Client: What is the target, and where does the binder sit on it?

Consultant: It is a four helix bundle protein from a Flavobacteriales bacterium. The binder, a nanobody, sits against a patch of helices and adjoining loops.

Client: Here is the target sequence: MATRSFEDALAWQRAMDLNVAIDKALAESKNWGFKDQLFRTALSICNNLAEGYEMPTTPHQLKYLWIAKGSCNEVCSMLILARRRGYFPDEVIDHMMGLQDEIGRLIRTYINHKSKGWGNIPGAMVFLGLWFNLTTPWFLR

And here is the starting nanobody: DVQLQASGGGSVQAGGSLRLSCVASQNISDFFLLGWYRQVPGSQRERVALIIFGQIRYAGSVEGRFTISRDNAKNSIYLQMNNLKPEDSAVYYCRARRDDDYWGQGTQVTVSS

Structure prediction before any mutation:
């Protein structure tokens, strides 16, 4: 019954799936330090998506979306290393790579939708743009 | 230690169907990778169908024709193979992974034209 709005976001659901997959693969004790780092980086995706999704302002929402995207890119880099070092079977790496790729695409879609008219604006100008978006209905622009 | 017993192979004509079964000696509900692989002599073992982290994946060559399933109550994994083609002829192996990989001994599938 009680579903938080971020729980409805597909990117968050896929990030949860990635975390569960990593956790199950961590049952092997080898390379504990790498696996712990991978888990924490993937967990950062979930947490930043949830936190940013509920933020009241677009600049704050975008901040957390970009942090989540960065963590997603870091997961990708770590999975490439894991494949080269043989830490997981190829089937496991392929699954996790598919998940992080889907998550990354979804986060970019969220960013593009929320950043209409924002572009790559410096931080101070982003705050000005935020006030404009909050006070001007989107249909009047 | 988990042992996997594969069965259900045999000879059929092209267009026919077979159902492979793989029975595990232990409960399989906590395995994150279950699947079927096949091997033609002289070639590497190739993926056919997987249940991985609860999601089903098929090789492109069998998608739409093969269906993988599991029955946790019977500790079993199945492969329903429909519209079989001569190129599907191989030894089929089941696999299960939790902490280690476990493989079945294989079951021969032969599809004649």
């Amino acid at each position: 019954m009680a579903t938080r709005s971020f729980e409805d976001a597909l990117a968050w659901q896929r990030a949860m799936d990635l975390n569960v997959a990593i956790d199950k693969a961590l049952a092997e004790s080898k390379n504990w330090g790498f696996k712990d780092q991978l888990f924490r980086t993937a967990l950062s995706i979930c947490n930043n998506l949830a936190e940013g999704y509920e933020m009241p302002t677009t600049p704050h929402q975008l901040k957390y979306l970009w942090i989540a995207k960065g963590s997603c890119n870091e997961v990708c880099s770590m999975l490439i290393l894991a494949r080269r070092r043989g830490y997981f079977p190829d089937e496991v790496i392929d699954h996790m790579m598919g998940l992080q790729d889907e998550i990354g695409r979804l986060i970019r879609t969220y960013i593009n939708h929320k950043s209409k008219g924002w572009g790559n604006i410096p931080g101070a100008m982003v705050f000005l743009g935020l006030w404009f978006n909050l006070t001007t209905p989107w249909f009047l622009r | 230690d988990v042992q996997l017993q594969a069965s259900g192979g045999g000879s059929v004509q092209a267009g026919g169907s077979l159902r492979l079964s793989c029975v595990a000696s232990q409960n399989i509900s906590d395995f994150f990778l279950l699947g079927w692989y096949r091997q033609v002599p002289g070639s590497q073992r190739e993926r056919v169908a997987l249940i991985i982290f609860g999601q089903i994946r098929y090789a492109g060559s069998v998608e739409g024709r093969f269906t993988i399933s599991r029955d946790n109550a019977k500790n079993s994994i199945y492969l329903q193979m429909n519209n079989l083609k001569p190129e599907d002829s191989a030894v089929y192996y089941c696999r299960a992974r939790r902490d280690d990989d476990y493989w079945g001994q294989g079951t021969q599938v032969t599809v004649s034209s």

Consultant: Numbering runs sequentially along each chain, with no antibody scheme. Every effect comes from comparing predicted interfaces, so structures and outcomes alike are computed, not measured. Each step mutates the parent sequence, meaning the best design so far.

Client: Relative to the start, would Phe53→Tyr be expected to raise or lower binding?

Consultant: Lower it, most likely. In CDR2, Phe53 rests against the target's Ala21, Lys24, Val92 and His95. Tyrosine adds only a hydroxyl, but the variant cannot be placed reliably, so contacts offer no explanation.

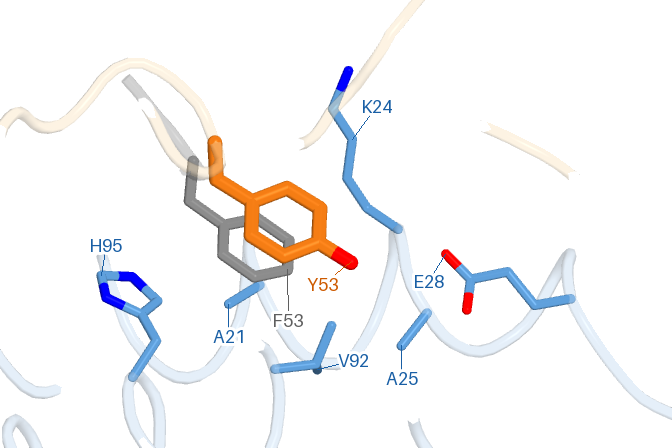
Phe53→Tyr, with the old side chain gray, the new one orange, and target residues including Ala21, Lys24, Val92 and His95 blue. Each close-up shows one of several predicted models, with close polar atoms joined by dashes; the text goes by what most predictions agree on, which may be fewer bonds.

Client: Is Arg57→Lys + Asp99→Lys something I'd regret ordering?

Consultant: No, predicted binding improves. In CDR2, Arg57 only grazes the target's His95, whereas Lys57 hydrogen-bonds to it. In CDR3, Asp99 hardly reaches the target's Glu28, whereas the positive Lys99 lies against that acid. Either could help, and both enter the parent sequence.

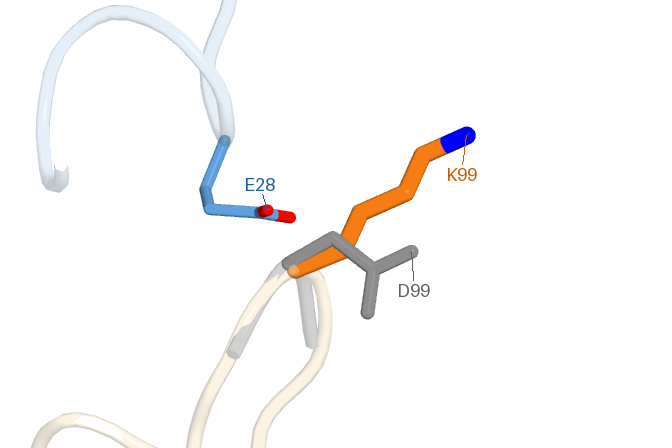
Asp99→Lys beside the target's Glu28.

Client: Can Arg97→Pro be regarded as beneficial for engaging the target?

Consultant: Yes, it is predicted to be beneficial, and it is kept. Arg97 in CDR3 touches the target's Pro89, while proline makes no lasting contact here. However, the binder's Leu33 now meets Pro89, and its Arg98 forms a salt bridge with the target's Glu28. Proline restricts the backbone, so it may help by shaping the loop.

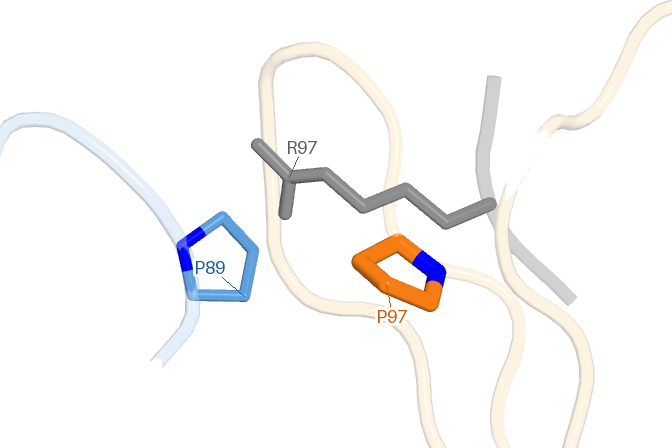
Arg97→Pro beside the target's Pro89.

Client: Does Leu50→His + Phe53→Asp + Arg95→His reduce affinity?

Consultant: Yes, predicted affinity falls sharply. Binder position 95 loses its salt bridge to the target's Glu91, and position 50 draws back from that glutamate. Of phenylalanine's four partners, Asp53 keeps only the target's His95, hydrogen-bonding to it as Lys57 lets go. Lost packing and lost charge pairing may both matter.

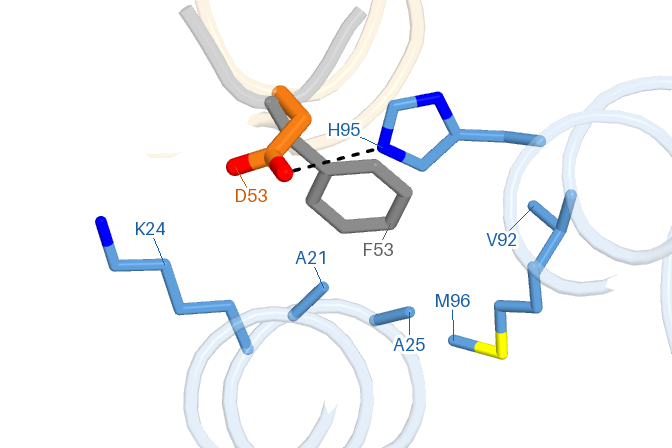
Phe53→Asp among the target's Ala21, Lys24, Val92 and His95.

Client: What does Phe32→Met + Ile52→Leu + Lys99→Asp do to affinity?

Consultant: It raises predicted affinity greatly. In CDR1, flexible Met32 keeps phenylalanine's contacts with the target's Lys24, Ala25 and Val92, and trades Glu28 for Phe88. Leu52 in CDR2 keeps isoleucine's target partners, Glu91, Val92 and His95.

Lys99 by now only brushes the target's Glu28. The restored Asp99, though close to that like charge, hydrogen-bonds to the target's Ser29 and the backbone of Ser29 and Lys30, and forms a salt bridge with Lys35. The binder's Asp100 also pairs with Lys30. Some binder contacts with the target's Glu91 and Asp94 disappear. All three mutations carry forward, though this step cannot divide the credit.

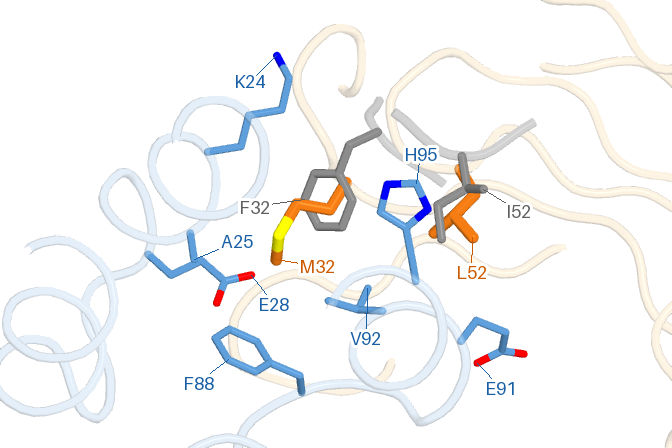
Phe32→Met + Ile52→Leu with the target's Lys24, Phe88, Glu91, Val92 and His95.

Client: What does Pro97→Phe + Asp99→Asn do to the strength of the complex?

Consultant: It weakens the modelled complex severely. Pro97 now touches the target's Pro89, and Phe97 adds Phe88. But neutral Asn99 retains only the target's Glu28, and the binder's Asp100 loses its salt bridge. Extra packing apparently cannot replace that polar network.

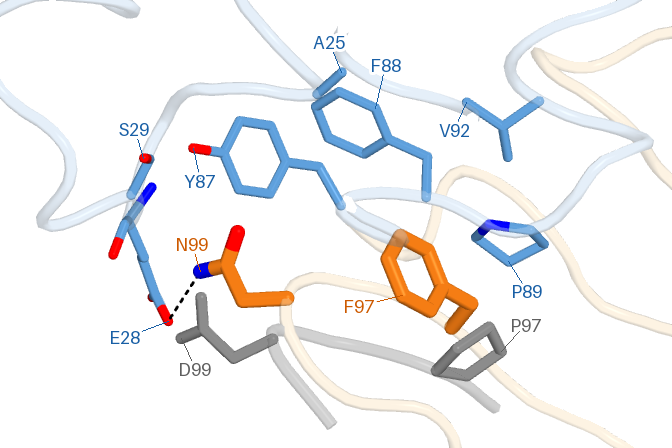
Pro97→Phe + Asp99→Asn near the target's Glu28, Ser29, Phe88 and Pro89.

Client: Would Leu52→Val + Asp100→Tyr be expected to raise or lower binding?

Consultant: Lower it, most likely by a lot. Shorter Val52 reaches the target's His95 but not Glu91 or Val92, and Tyr100 gives up the bridge to the target's Lys30 without finding another partner. Either loss could be responsible.

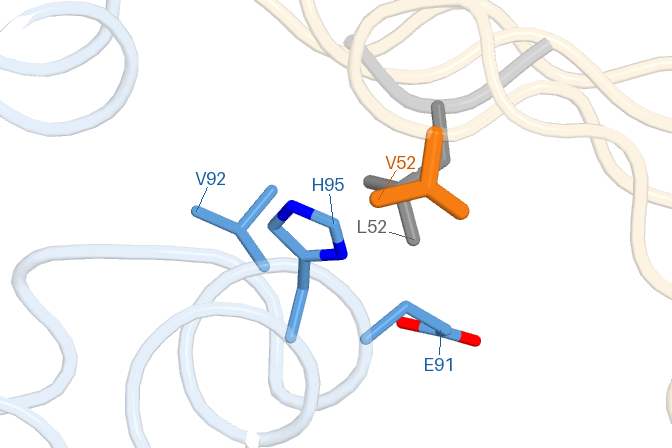
Leu52→Val facing the target's Glu91, Val92 and His95.

Client: Would I regret ordering Leu52→Ile + Asp99→Ser + Asp100→Ser?

Consultant: Probably; predicted binding gets much worse. Ile52 loses the target's Val92, and neither serine holds a stable contact. Serine can hydrogen-bond but lacks the charge that seems to suit the target's Lys30 and Lys35.

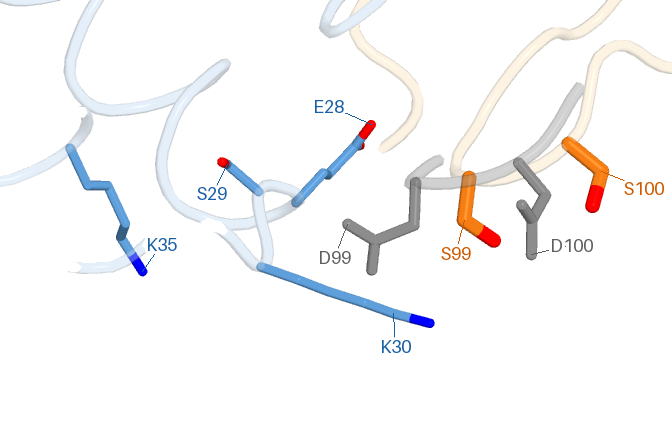
Asp99→Ser + Asp100→Ser by the target's Glu28, Ser29, Lys30 and Lys35.

Client: Can Asp99→Gln + Asp100→Leu be regarded as beneficial?

Consultant: No, it is predicted to be highly detrimental. Gln99 loses aspartate's whole network, and Leu100 exchanges a salt bridge for contact with the target's Pro89. Only the two aspartates change, which shows that at least one matters here.

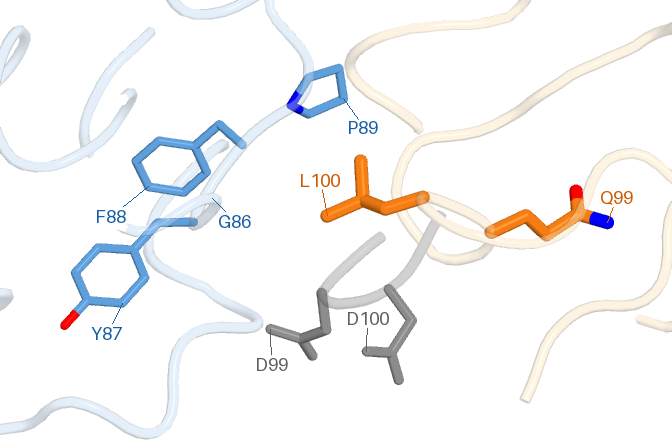
Asp99→Gln + Asp100→Leu near the target's Tyr87, Phe88 and Pro89, with the old binder overlaid on the new pose.

Client: Does Met32→Tyr + Leu52→Val + Arg98→Ser reduce affinity?

Consultant: Yes, computed affinity drops steeply. Tyr32 hydrogen-bonds to the target's Glu28 but leaves Phe88, Val52 again reaches only the target's His95, and Ser98 scarcely meets Glu28, where arginine lies against it. Poorer hydrophobic packing may outweigh the new bond.

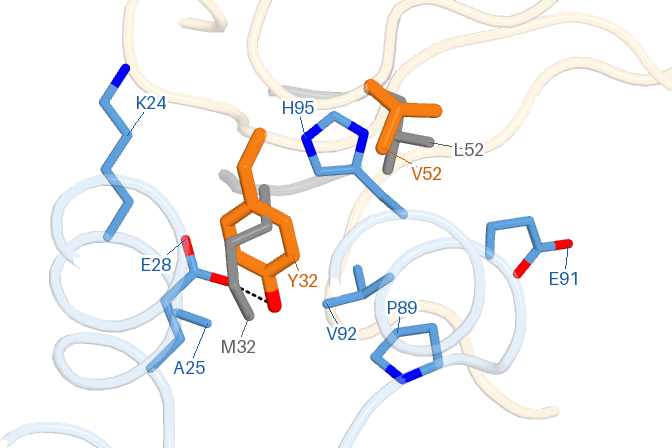
Met32→Tyr + Leu52→Val with the target's Lys24, Glu28, Val92 and His95.

Client: What does Gln55→Asp + Arg95→Asn + Asp100→Tyr do to affinity?

Consultant: It lowers expected affinity drastically, and no dependable binding geometry emerges. In the parent sequence, Gln55 in CDR2 only skims the target's His95, while Arg95 and Asp100 pair with the target's Glu91 and Lys30. Removing those two charges is a plausible cause.

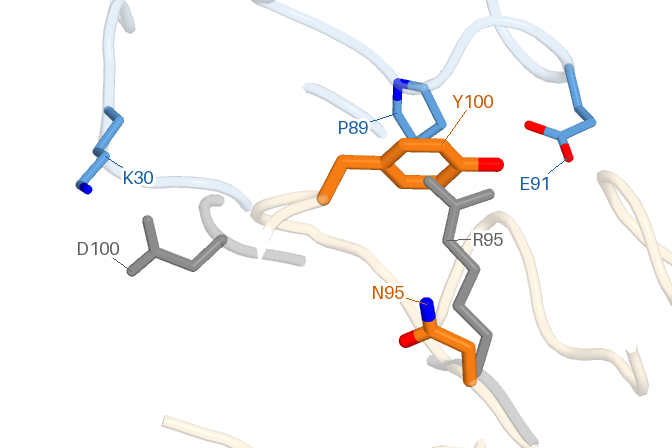
Arg95→Asn + Asp100→Tyr overlaid on the parent's pose, near the target's Lys30, Pro89 and Glu91.

Client: How does Met32→Tyr + Leu52→Ile + Gln55→Glu affect the strength of the complex?

Consultant: It is predicted to weaken it. Tyr32 again swaps the target's Phe88 for a hydrogen bond to Glu28, Ile52 keeps leucine's partners, and position 55 stays peripheral. The swap may cost something, but similar contacts do not clear the other two mutations.

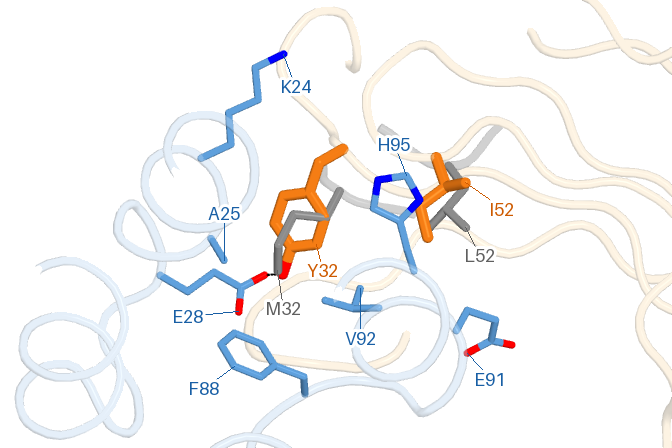
Met32→Tyr + Leu52→Ile with the target's Glu28, Phe88, Glu91, Val92 and His95.

Client: Relative to the parent sequence, would Met32→Tyr + Leu33→Lys + Pro97→Thr raise or lower binding?

Consultant: Lower it substantially, the predictions say, leaving the binder's placement uncertain. The three original residues together cover the target's Phe88, Pro89 and Val92. I infer that more polar or charged replacements suit this nonpolar patch poorly.

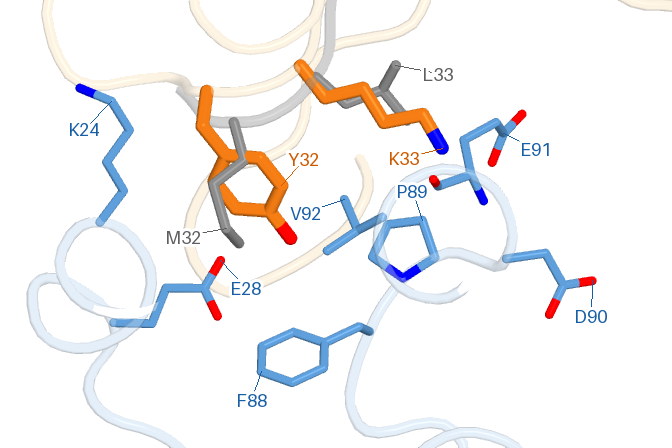
Met32→Tyr + Leu33→Lys overlaid on the parent's pose, near the target's Phe88, Pro89, Glu91 and Val92.

Client: Is Leu33→Tyr + Phe53→Tyr + Asp99→Glu an order I'd regret?

Consultant: Probably; modelled binding is far worse. Both tyrosines keep their predecessors' partners and add a contact. Glu99, however, holds only the target's Ser29, losing the backbone bonds and the Lys35 bridge. Its charge is unchanged, so length may matter, though the tyrosines could also disturb the fit.

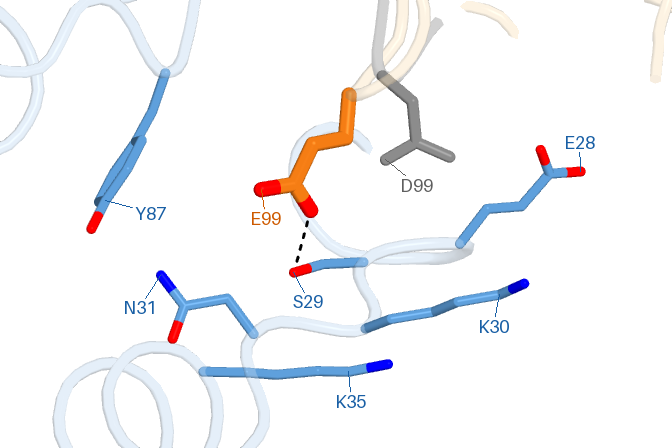
Asp99→Glu beside the target's Glu28, Ser29, Lys30 and Lys35.

Client: Can Leu52→Asn be considered beneficial for engagement?

Consultant: No, it is computed to be very detrimental, with no trustworthy pose. Leucine lies against the target's Glu91, Val92 and His95. Asparagine is similar in size but polar, which suggests this spot needs a hydrophobic side chain.

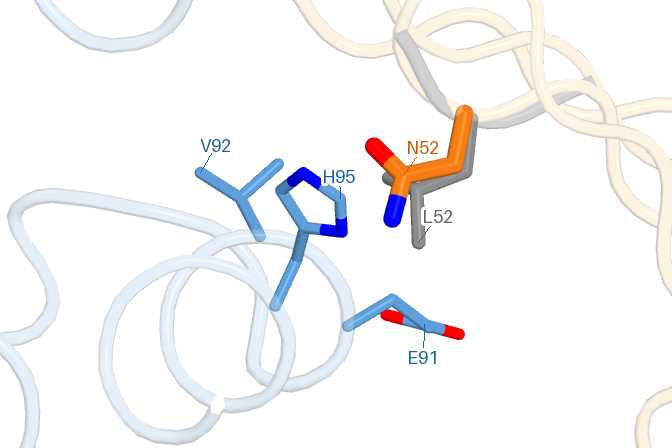
Leu52→Asn overlaid on the parent's pose, facing the target's Glu91, Val92 and His95.

Client: Does Leu52→Ile reduce affinity?

Consultant: Yes, it reduces predicted affinity. Ile52 keeps the target's Glu91 and His95 but misses Val92, and contacts gained elsewhere do not compensate. Branching nearer the backbone probably fits less well.

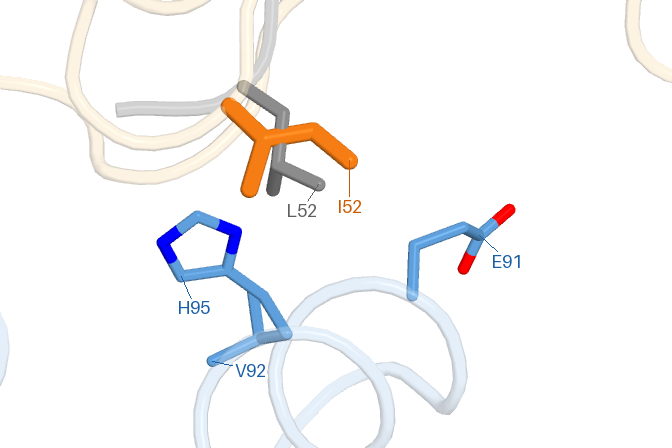
Leu52→Ile facing the target's Glu91, Val92 and His95.

Client: What does Phe53→Leu do to affinity?

Consultant: It lowers modelled affinity a great deal. Leu53 gains the target's Ala25 and a backbone hydrogen bond with Lys24 but loses Val92, while the binder's Leu52 slips off the target's His95. Hydrophobicity alone seems insufficient without the broad ring.

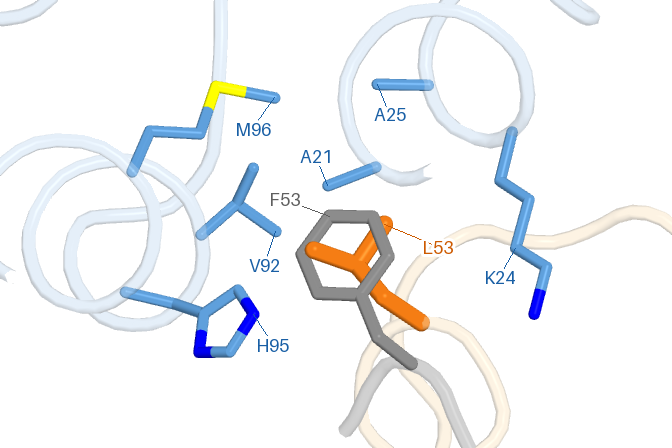
Phe53→Leu among the target's Ala21, Lys24, Ala25, Val92 and His95.

Client: What does Phe53→Asp do to the strength of the complex?

Consultant: It greatly weakens the predicted complex. Asp53 forms a salt bridge with the target's Lys24 and a hydrogen bond with His95, but abandons Ala21 and Val92. Those bonds probably cannot repay the lost packing and the cost of stripping water from a charge.

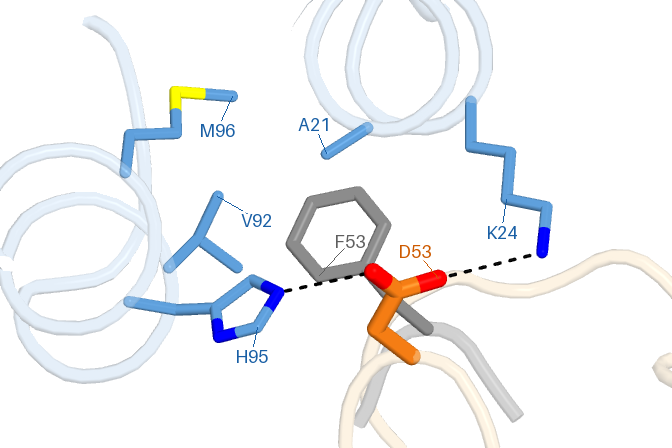
Phe53→Asp among the target's Ala21, Lys24, Val92 and His95.

Client: Which design comes out best overall?

Consultant: The one carrying Phe32→Met + Ile52→Leu + Arg57→Lys + Arg97→Pro, with position 99 back at aspartate. It is predicted to bind far better than the start, and reads: DVQLQASGGGSVQAGGSLRLSCVASQNISDFMLLGWYRQVPGSQRERVALILFGQIKYAGSVEGRFTISRDNAKNSIYLQMNNLKPEDSAVYYCRAPRDDDYWGQGTQVTVSS

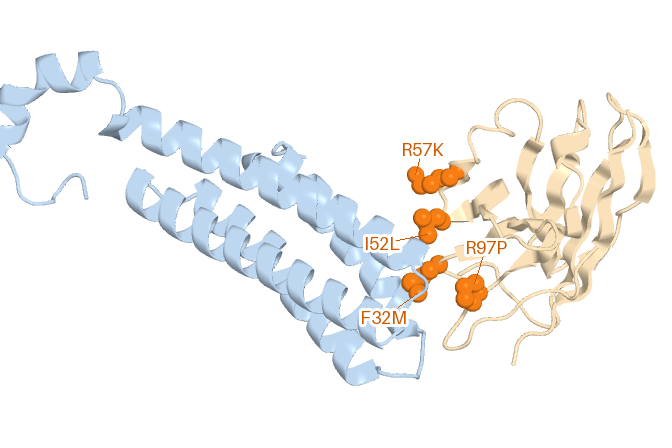
The whole final complex, with the target pale blue, the binder pale orange, and side chains that differ from the start as orange spheres.

Client: So what does this target want from a binder?

Consultant: The predictions favor closely fitted hydrophobic side chains around the target's Val92. Single mutations make the clearest case: binder position 53 prefers phenylalanine to tyrosine, leucine or aspartate, and 52 prefers leucine to isoleucine or asparagine. Proline beats arginine at 97, beside the target's Pro89. Met32 and Leu33 extend this packing, though they change only in combinations.

The predictions also favor matched charges around that patch. The binder's Asp99 and Asp100 engage the target's Ser29, Lys30 and Lys35, apparently depending on their surroundings, since the starting design has both aspartates without that network. The target's Glu91 is held by the binder's Arg95 and by framework Tyr37 and Arg47, the last two never mutated.

On this evidence, avoid making the hydrophobic positions smaller or more polar, neutralizing the aspartate pair, or replacing Arg95, and be wary of gaining a hydrogen bond at the expense of packing.